The binder covered a patch of N-(5'-phosphoribosyl)anthranilate isomerase made of helix surface and neighbouring loops, where a tryptophan and a few aliphatic side chains lay among arginines, glutamates and other polar residues. All structures and binding outcomes described here were computed, and none came from an experiment.

Target sequence: MRVKLCGLKRAGEVRLAAELGAWACGFVFHPPSPRHLSVREAASLSREAEGLVRVGVFARQEVEAILWIADRVGLDAVQLHRPWRPEEVTRLQRAGLQVIGLVRPGAVPGGDPWCQGPRPDLWLVEPEAGGMGGTGVARDWAALAARMVGTAFPRPMLLAGGLTPENVTAAAEALEPEGVDVSSGIEKAPGLKDPGRMRAFMERVAEIDAQRAGRAGGG

Starting minibinder, 91 residues: MMSPESREAAEVIKEFLKIFGPVYPHWSDFVEIVESGQDDKLSDEDIVEVLENFYGFTDFMQKRHPEHSEKLEELKKRAKKLIEYFKRRAQ

This is the structural model for those sequences.
């Protein structure tokens, strides 16, 4: 299962993410966020991220600004953490970037709008319930999965929103994502990662992977 | 109260936004802060960050839009002068 460790602000955090075998690190470009990086700061951290997929997280920027930041920082992927249009996905992919598109399954779907155009490379599934990042509110992923019966989750899925070392197993069992994304759940303060929680999160995902491999190997 | 240099920074960014629209909302936010007289909420380092990003993005857009090259070169020169001003104050 892929793990993205998001909101990294320090070289030591980036190096630890790589050491722990994370798939990706996230750099946030949103000044109101305690996780915000300037373009200069992100470019410096990007050089520490060898072996990681470097993901830029964008909440308000249009494609031109995203392309400029991606070039300056050396991003491998971009996460559109806002409503997005299929033509944005096409433009970003043509520039050689992987695209992670936000989906919030709490909305009332009349259909599956993400099936009607160019597809992102990964779908970030972030349930509407509870505050994003920093709230620590536990979620009932089994209840979420039950509500979504008859509505297909877009795949491949990167599950986000309130994940912690304590709850990621329950979330993964309920939704069976291809990956997980964590930010506040591995922090000791907003914008400051806790190395112990980073290790704990990665250990828990490794346990989930071992259990899945044991089932596959037994079959 | 808005300083003359902060007012000029907002004006430079506004001229760019008239050409390309609100492609990077943080600059629209900056312009509003300055024009509402709230620029004392911004450190000189914050202003340098905005202007350096503006300069770099304007250069990027200039290369993609040769039809605007003269105007964008003018905006870059004005931004560079302001970056130097605010960097001296930040030290």
């Amino acid at each position: 299962m892929r793990v993205k460790l998001c909101g990294l602000k320090r070289a030591g955090e980036v190096r630890l993410a790589a050491e722990l075998g994370a798939w990706a690190c996230g750099f946030v470009f949103h000044p109101p966020s305690p996780r915000h990086l300037s373009v200069r700061e992100a470019a410096s951290l990007s050089r520490e991220a060898e072996g990681l997929v470097r993901v830029g997280v964008f909440a308000r920027q249009e494609v031109e600004a995203i392309l400029w930041i991606a070039d300056r920082v050396g991003l491998d992927a971009v996460q559109l953490h806002r409503p997005w249009r299929p033509e944005e996905v096409t433009r970003l992919q043509r520039a050689g970037l992987q695209v992670i598109g936000l989906v919030r399954p709490g909305a009332v779907p009349g259909g599956d709008p993400w099936c009607q155009g160019p597809r992102p490379d990964l779908w970030l599934v972030e349930p509407e319930a509870g505050g994003m990042g920093g709230t620590g509110v536990a979620r009932d992923w089994a209840a979420l999965a039950a509500r979504m019966v008859g509505t297909a989750f877009p795949r491949p899925m990167l599950l986000a929103g309130g994940l912690t070392p304590e709850n990621v197993t329950a979330a993964a069992e309920a939704l069976e994502p291809e990956g997980v994304d964590v930010s506040s759940g591995i922090e000791k303060a907003p914008g400051l990662k806790d190395p112990g929680r980073m290790r704990a999160f990665m250990e828990r995902v490794a346990e989930i992977d071992a259990q899945r491999a044991g089932r596959a190997g037994g079959g | 109260m808005m300083s003359p240099e902060s007012r000029e920074a907002a004006e430079v960014i506004k001229e760019f936004l008239k050409i390309f629209g609100p492609v990077y909302p943080h600059w629209s936010d900056f312009v509003e802060i300055v024009e509402s007289g709230q620029d004392d909420k911004l450190s000189d380092e914050d202003i340098v960050e905005v202007l350096e990003n503006f300069y770099g993005f304007t250069d990027f857009m200039q290369k993609r839009h040769p039809e605007h090259s003269e105007k964008l070169e003018e905006l870059k020169k004005r931004a560079k002068k302001l970056i130097e001003y605010f960097k001296r104050r930040a030290q």

In the starting model, the binder's third helix lay against target Glu64, Ala65 and Trp68, while a binder loop and the beginning of its second helix met the target loop from Arg60 to Glu62. Each trial mutated the best design so far, called the parent sequence.

Trial 1 was Pro25→Phe + Glu52→Asp. Binder Pro25, in the second helix, rested on target Arg60 and Gln61, and Glu52, in the third, formed a salt bridge with target Arg40. Relative to the parent sequence, the pair lowered predicted affinity and was dropped. The variant could not be placed reliably. Phenylalanine may have been too bulky, or aspartate too short to reach the arginine.

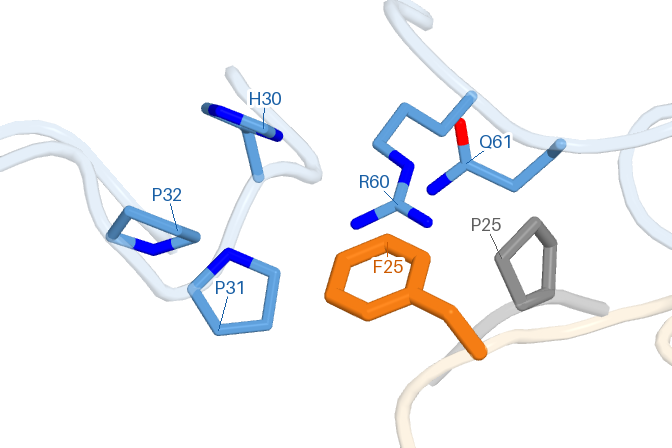
Pro25→Phe, with the old side chain in gray, the new one in orange, and target residues including Pro31, Arg60 and Gln61 in blue. Each close-up shows one of several predicted models, with close polar atoms joined by dashes; the text goes by what most predictions agree on, which may be fewer bonds.

Trial 2 was Asp29→Leu + Met61→Gly. Binder Asp29, in the second helix, paired with target Arg60, and Met61, in the third, lay against target Glu64. Together the mutations hurt predicted binding badly and were discarded. No dependable binding geometry emerged. Leucine cannot form a salt bridge, and glycine removes packing and tends to loosen helices, so either could have been responsible.

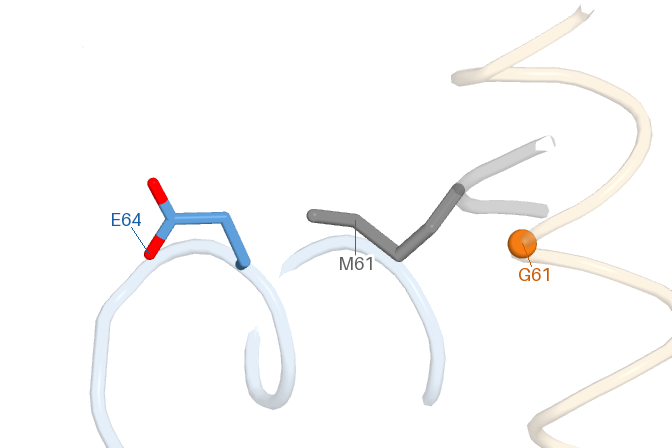
Met61→Gly beside target Glu64.

Trial 3 was Gly56→Ser, at a third-helix position that only grazed target Trp68. The affinity prediction was an improvement over the parent sequence, and the mutation was kept. Ser56 packed against Trp68 and hydrogen-bonded to both it and target Arg72. A small hydroxyl side chain probably suited the narrow space beside these polar groups, and replacing glycine may also have steadied the helix.

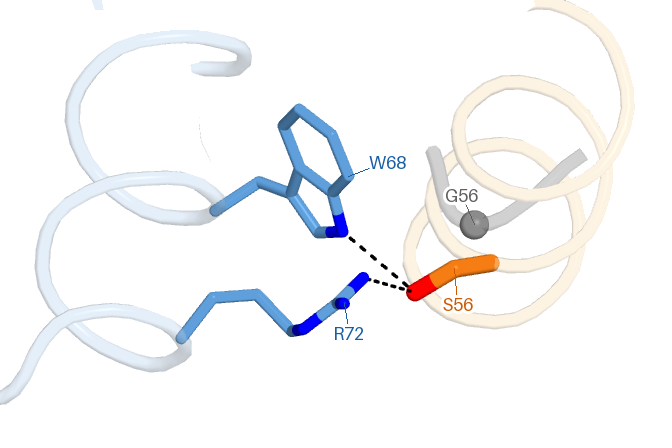
Gly56→Ser with target Trp68 and Arg72.

Trial 4 was Glu74→Lys, in the binder's fourth helix, where the glutamate had no persistent contact with the target. Predicted affinity stayed near baseline, and the parent sequence was retained. Lysine found no partner either, which probably explained why reversing the charge mattered so little.

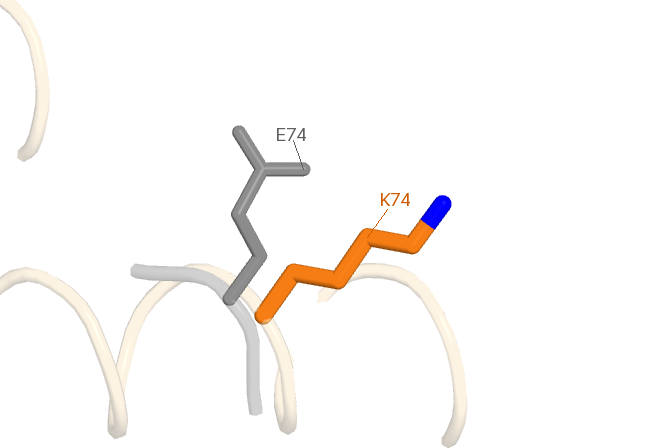
Glu74→Lys, with no target residue near enough to draw.

Trial 5 was Tyr24→Pro + Phe60→Tyr. Tyr24, in the binder loop, touched target Gln61, Ala65, Trp68 and Ile69, and Phe60, in the third helix, covered target Leu67 and Trp68. Modelled binding suffered greatly, and the pair was rejected. The complex was too uncertain to assign contacts. Proline removed a broad aromatic surface and may have bent the loop, while the added hydroxyl at position 60 may have fitted poorly among nonpolar neighbours.

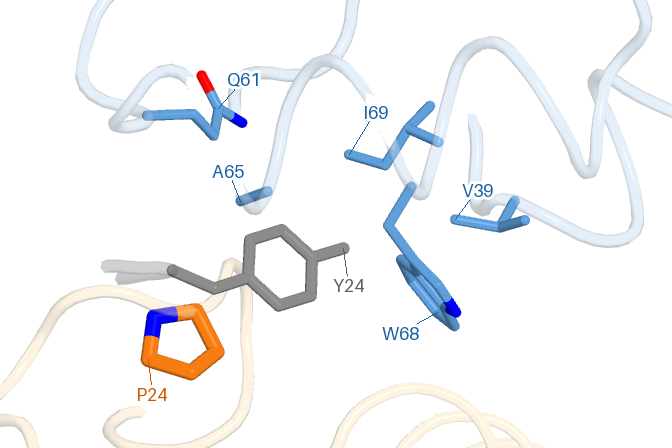
Tyr24→Pro with target Val39, Gln61, Ala65, Trp68 and Ile69.

Trial 6 was Ala10→Val + His26→Asn, in the binder's first and second helices. Neither residue held a steady contact in the parent sequence, although His26 had touched target Pro31 in the starting model. Computed affinity improved, and both mutations were carried forward. Val10 made no lasting contact and Asn26 only brushed Pro31, so the contacts did not explain the gain.

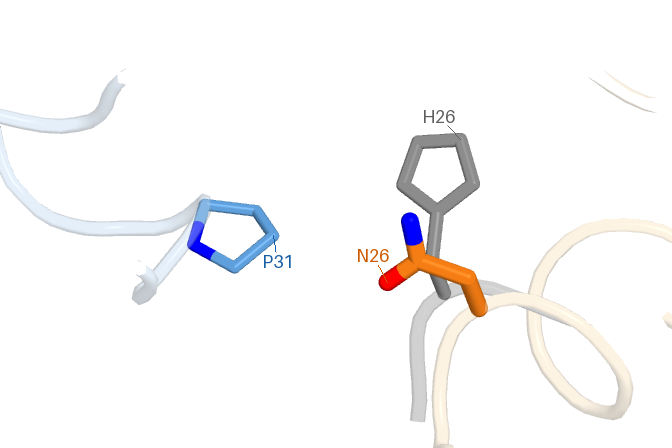
His26→Asn near target Pro31.

Trial 7 was Val23→Ile + Trp27→Leu. Val23, in the binder loop, shared a backbone-to-backbone hydrogen bond with target Glu62, while Trp27, in the second helix, had no regular target partner. Against the parent sequence, the pair raised predicted affinity and was adopted. Ile23 kept the hydrogen bond and also packed against target Glu62 and Glu64. Elsewhere, binder Glu52 recovered its salt bridge to Arg40, which had lapsed since the start, and binder Tyr24 lost touch with Gln61 and Ile69. The larger isoleucine may have covered the glutamates' carbon chains better, but Leu27 could also have shifted the binder's own packing, and neither was tested alone.

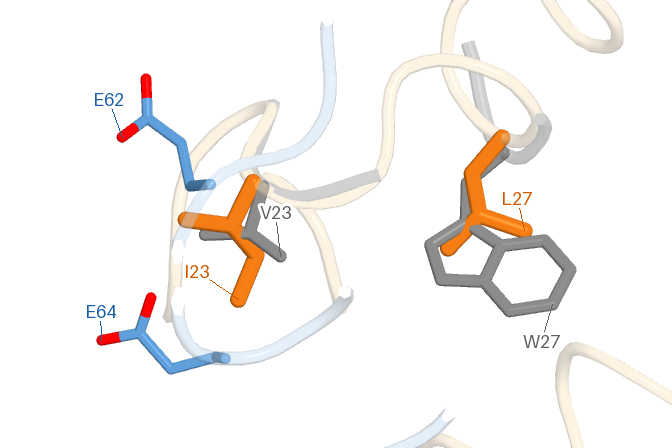
Val23→Ile + Trp27→Leu with target Glu62 and Glu64.

Trial 8 was Tyr24→His + Asn53→His. Binder Tyr24 now lay on target Ala65 and Trp68, and Asn53, in the third helix, also touched Trp68. These mutations severely hurt predicted binding and were set aside. The model gave no trustworthy placement. Histidine offered a smaller, more polar ring at position 24 and may have crowded the tryptophan at position 53.

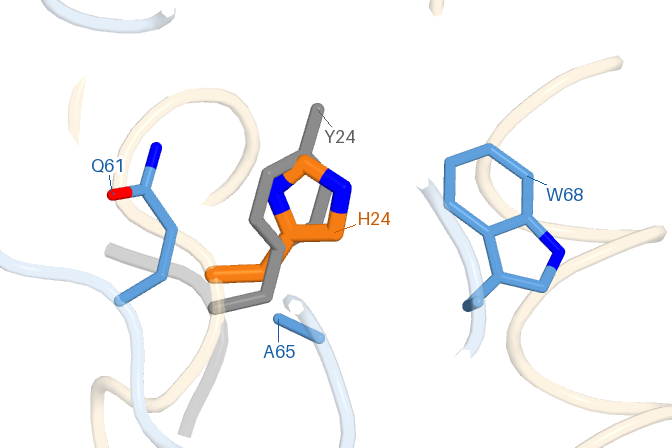
Tyr24→His with target Gln61, Ala65 and Trp68.

Trial 9 was Tyr24→Ser + Phe57→Tyr. Both binder rings contacted target Ala65 and Trp68, and Phe57, in the third helix, also reached Glu64. The affinity prediction was a steep decline from the parent sequence, which stayed in place. The bound arrangement was unresolved. Serine probably left a gap over the target helix, and a hydroxyl at position 57 may have been costly to bury.

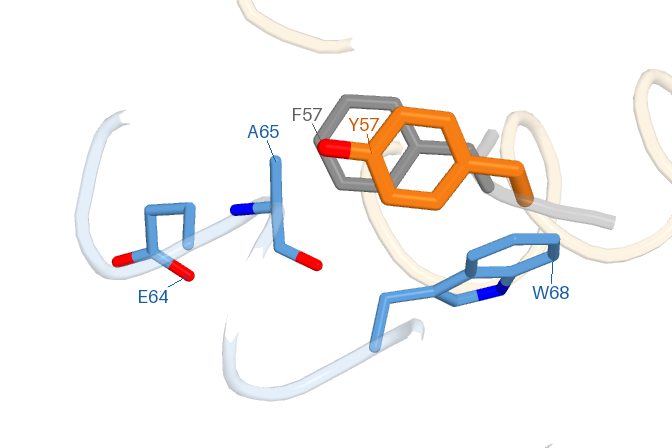
Phe57→Tyr with target Glu64, Ala65 and Trp68.

Trial 10 was Ile23→Asn, at the binder loop residue that hydrogen-bonded to the backbone of target Glu62 and packed against Glu62 and Glu64. Compared with the parent sequence, it lowered predicted affinity sharply and was not kept. No reliable complex was obtained. Asparagine has the same backbone groups and a similar size, so the loss suggested that a nonpolar, branched side chain mattered here, for packing or for holding the loop's shape.

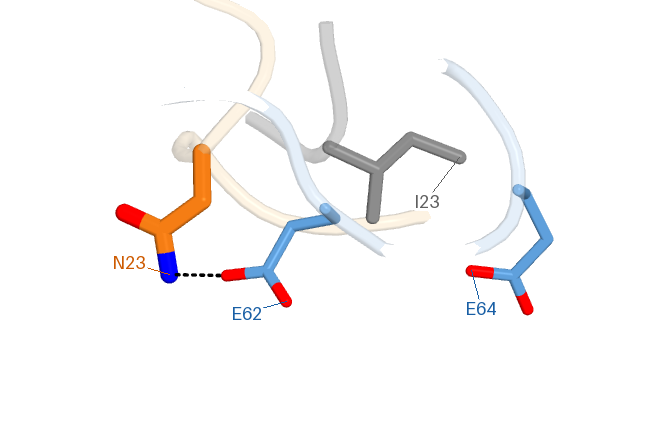
Ile23→Asn with target Glu62 and Glu64.

Trial 11 was Pro25→Val + Phe57→Gln. Binder Pro25 sat against target Arg60 and Gln61, and Phe57 against target Glu64, Ala65 and Trp68. The pair hurt computed binding heavily and was dropped. Its position on the target remained uncertain. Valine may have relaxed a turn that proline had fixed, and flexible, polar glutamine was probably a poor substitute for a flat ring.

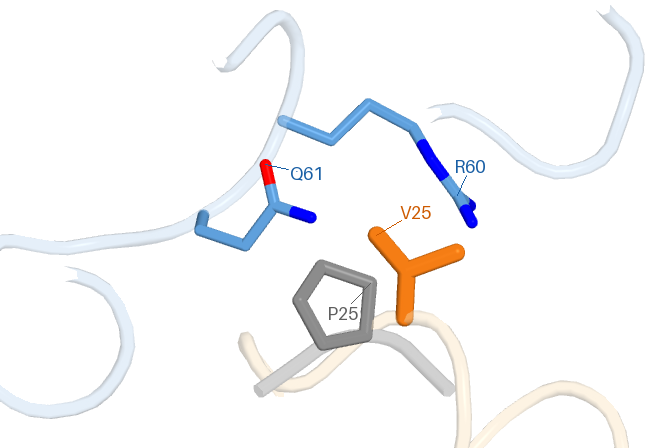
Pro25→Val, laid onto the earlier design's pose, with target Arg60 and Gln61.

Trial 12 was Ile23→Lys + Ser56→Tyr. Binder Ile23 lay against target Glu62 and Glu64, and Ser56 hydrogen-bonded to target Trp68 and Arg72. Expected affinity fell far below that of the parent sequence, and neither mutation was retained. New contacts could not be read with confidence. Any attraction between lysine and the glutamates was apparently outweighed, perhaps by lost isoleucine packing or by a tyrosine too large for serine's space.

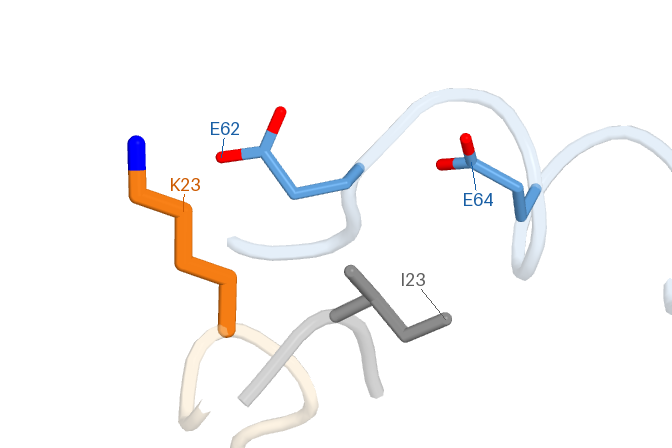
Ile23→Lys, laid onto the earlier design's pose, with target Glu62 and Glu64.

Trial 13 was Ser56→Gly, reverting the binder residue that engaged target Trp68 and Arg72. With the parent sequence as the baseline, it lowered predicted affinity, so serine stayed. Gly56 made a backbone hydrogen bond to Trp68 but lacked the packing and the bond to Arg72. This agreed with trial 3 and suggested that the serine still contributed after the intervening mutations.

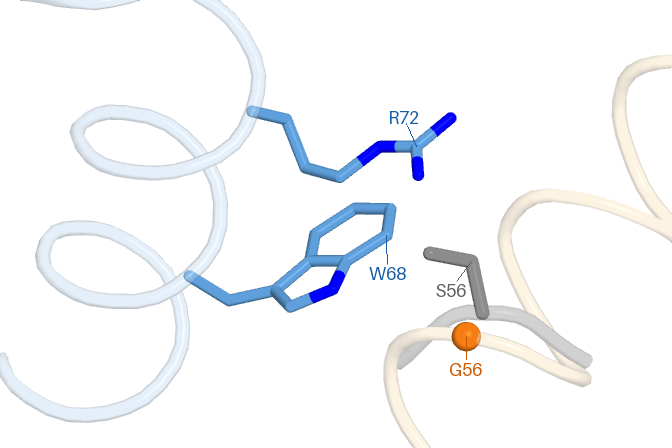
Ser56→Gly with target Trp68 and Arg72.

Trial 14 was Asp29→Gln, at the binder's salt bridge to target Arg60. The mutation greatly hurt predicted binding and was rejected. Gln29 made only glancing contact with target Pro31, and the salt bridge was gone. Since a neutral polar side chain did not suffice, the negative charge was probably what mattered, consistent with the leucine variant in trial 2.

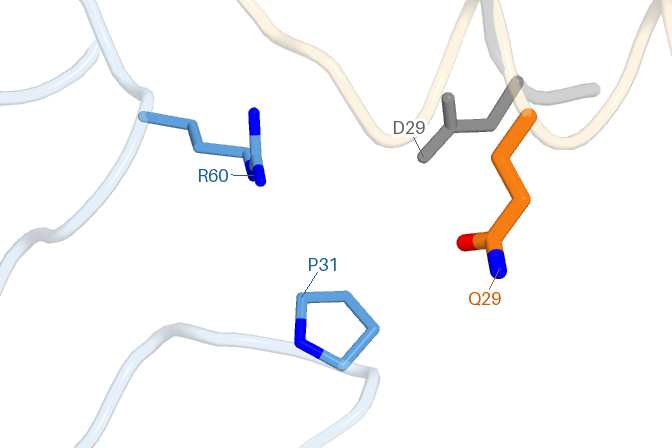
Asp29→Gln with target Pro31 and Arg60.

Trial 15 was Glu52→Ala + Phe60→Leu. Binder Glu52 paired with target Arg40, and Phe60 rested on target Leu67 and Trp68. The affinity prediction was a large decline, and the parent sequence stood. The variant had no well-defined placement. Alanine gave up the charge and leucine the aromatic face, and either loss could have accounted for the result.

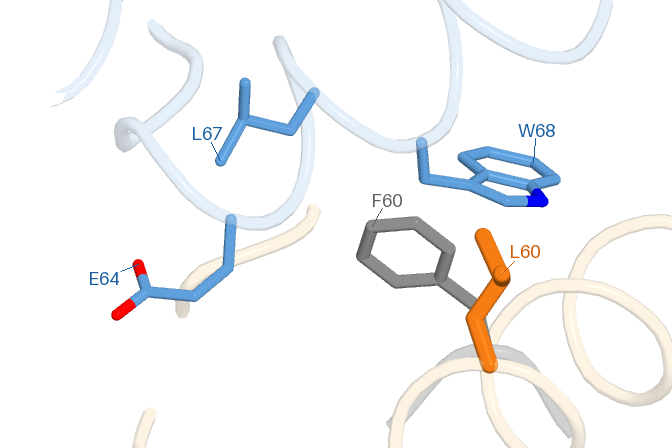
Phe60→Leu, laid onto the earlier design's pose, with target Glu64, Leu67 and Trp68.

The best design overall came from trial 7 and carried Ala10→Val + Val23→Ile + His26→Asn + Trp27→Leu + Gly56→Ser. It was predicted to bind far better than the starting design, and its interface was modelled with confidence.

Final sequence: MMSPESREAVEVIKEFLKIFGPIYPNLSDFVEIVESGQDDKLSDEDIVEVLENFYSFTDFMQKRHPEHSEKLEELKKRAKKLIEYFKRRAQ

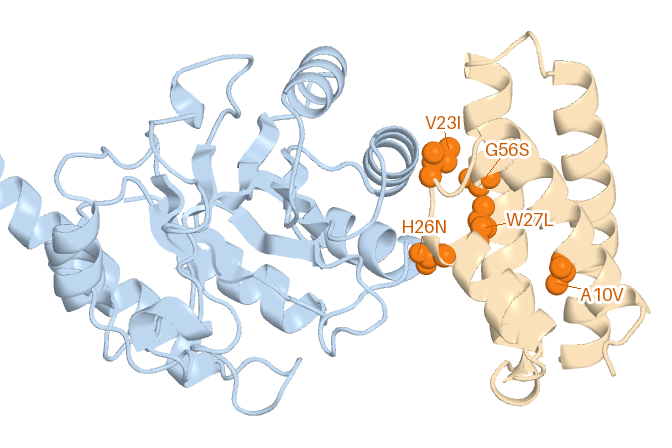
The whole final complex, with the target in pale blue, the binder in pale orange and the side chains that differ from the start as orange spheres.

The predictions favored a binder that surrounded target Trp68 and its helical neighbours with aromatic rings, supplied by Tyr24, Phe57 and Phe60, with Asn53 and Met61 packing alongside. These positions were only changed in paired mutations, so their individual importance remained an inference. Single mutations gave firmer support to three binder preferences: a small hydrogen-bonding serine at position 56 facing Trp68 and Arg72, a negative charge at 29 facing Arg60, and a branched nonpolar residue at 23, whose backbone paired with that of Glu62. Binder Pro25 against target Arg60 and Gln61, Glu52 paired with target Arg40, and Glu49 hydrogen-bonded to target Ser38 completed the modelled interface. The predictions disfavored a polar residue at 23, a neutral one at 29 and glycine at 56, as well as combinations that replaced Pro25, shortened Glu52, put a bulky ring at 56, or made the interface aromatics smaller or more polar.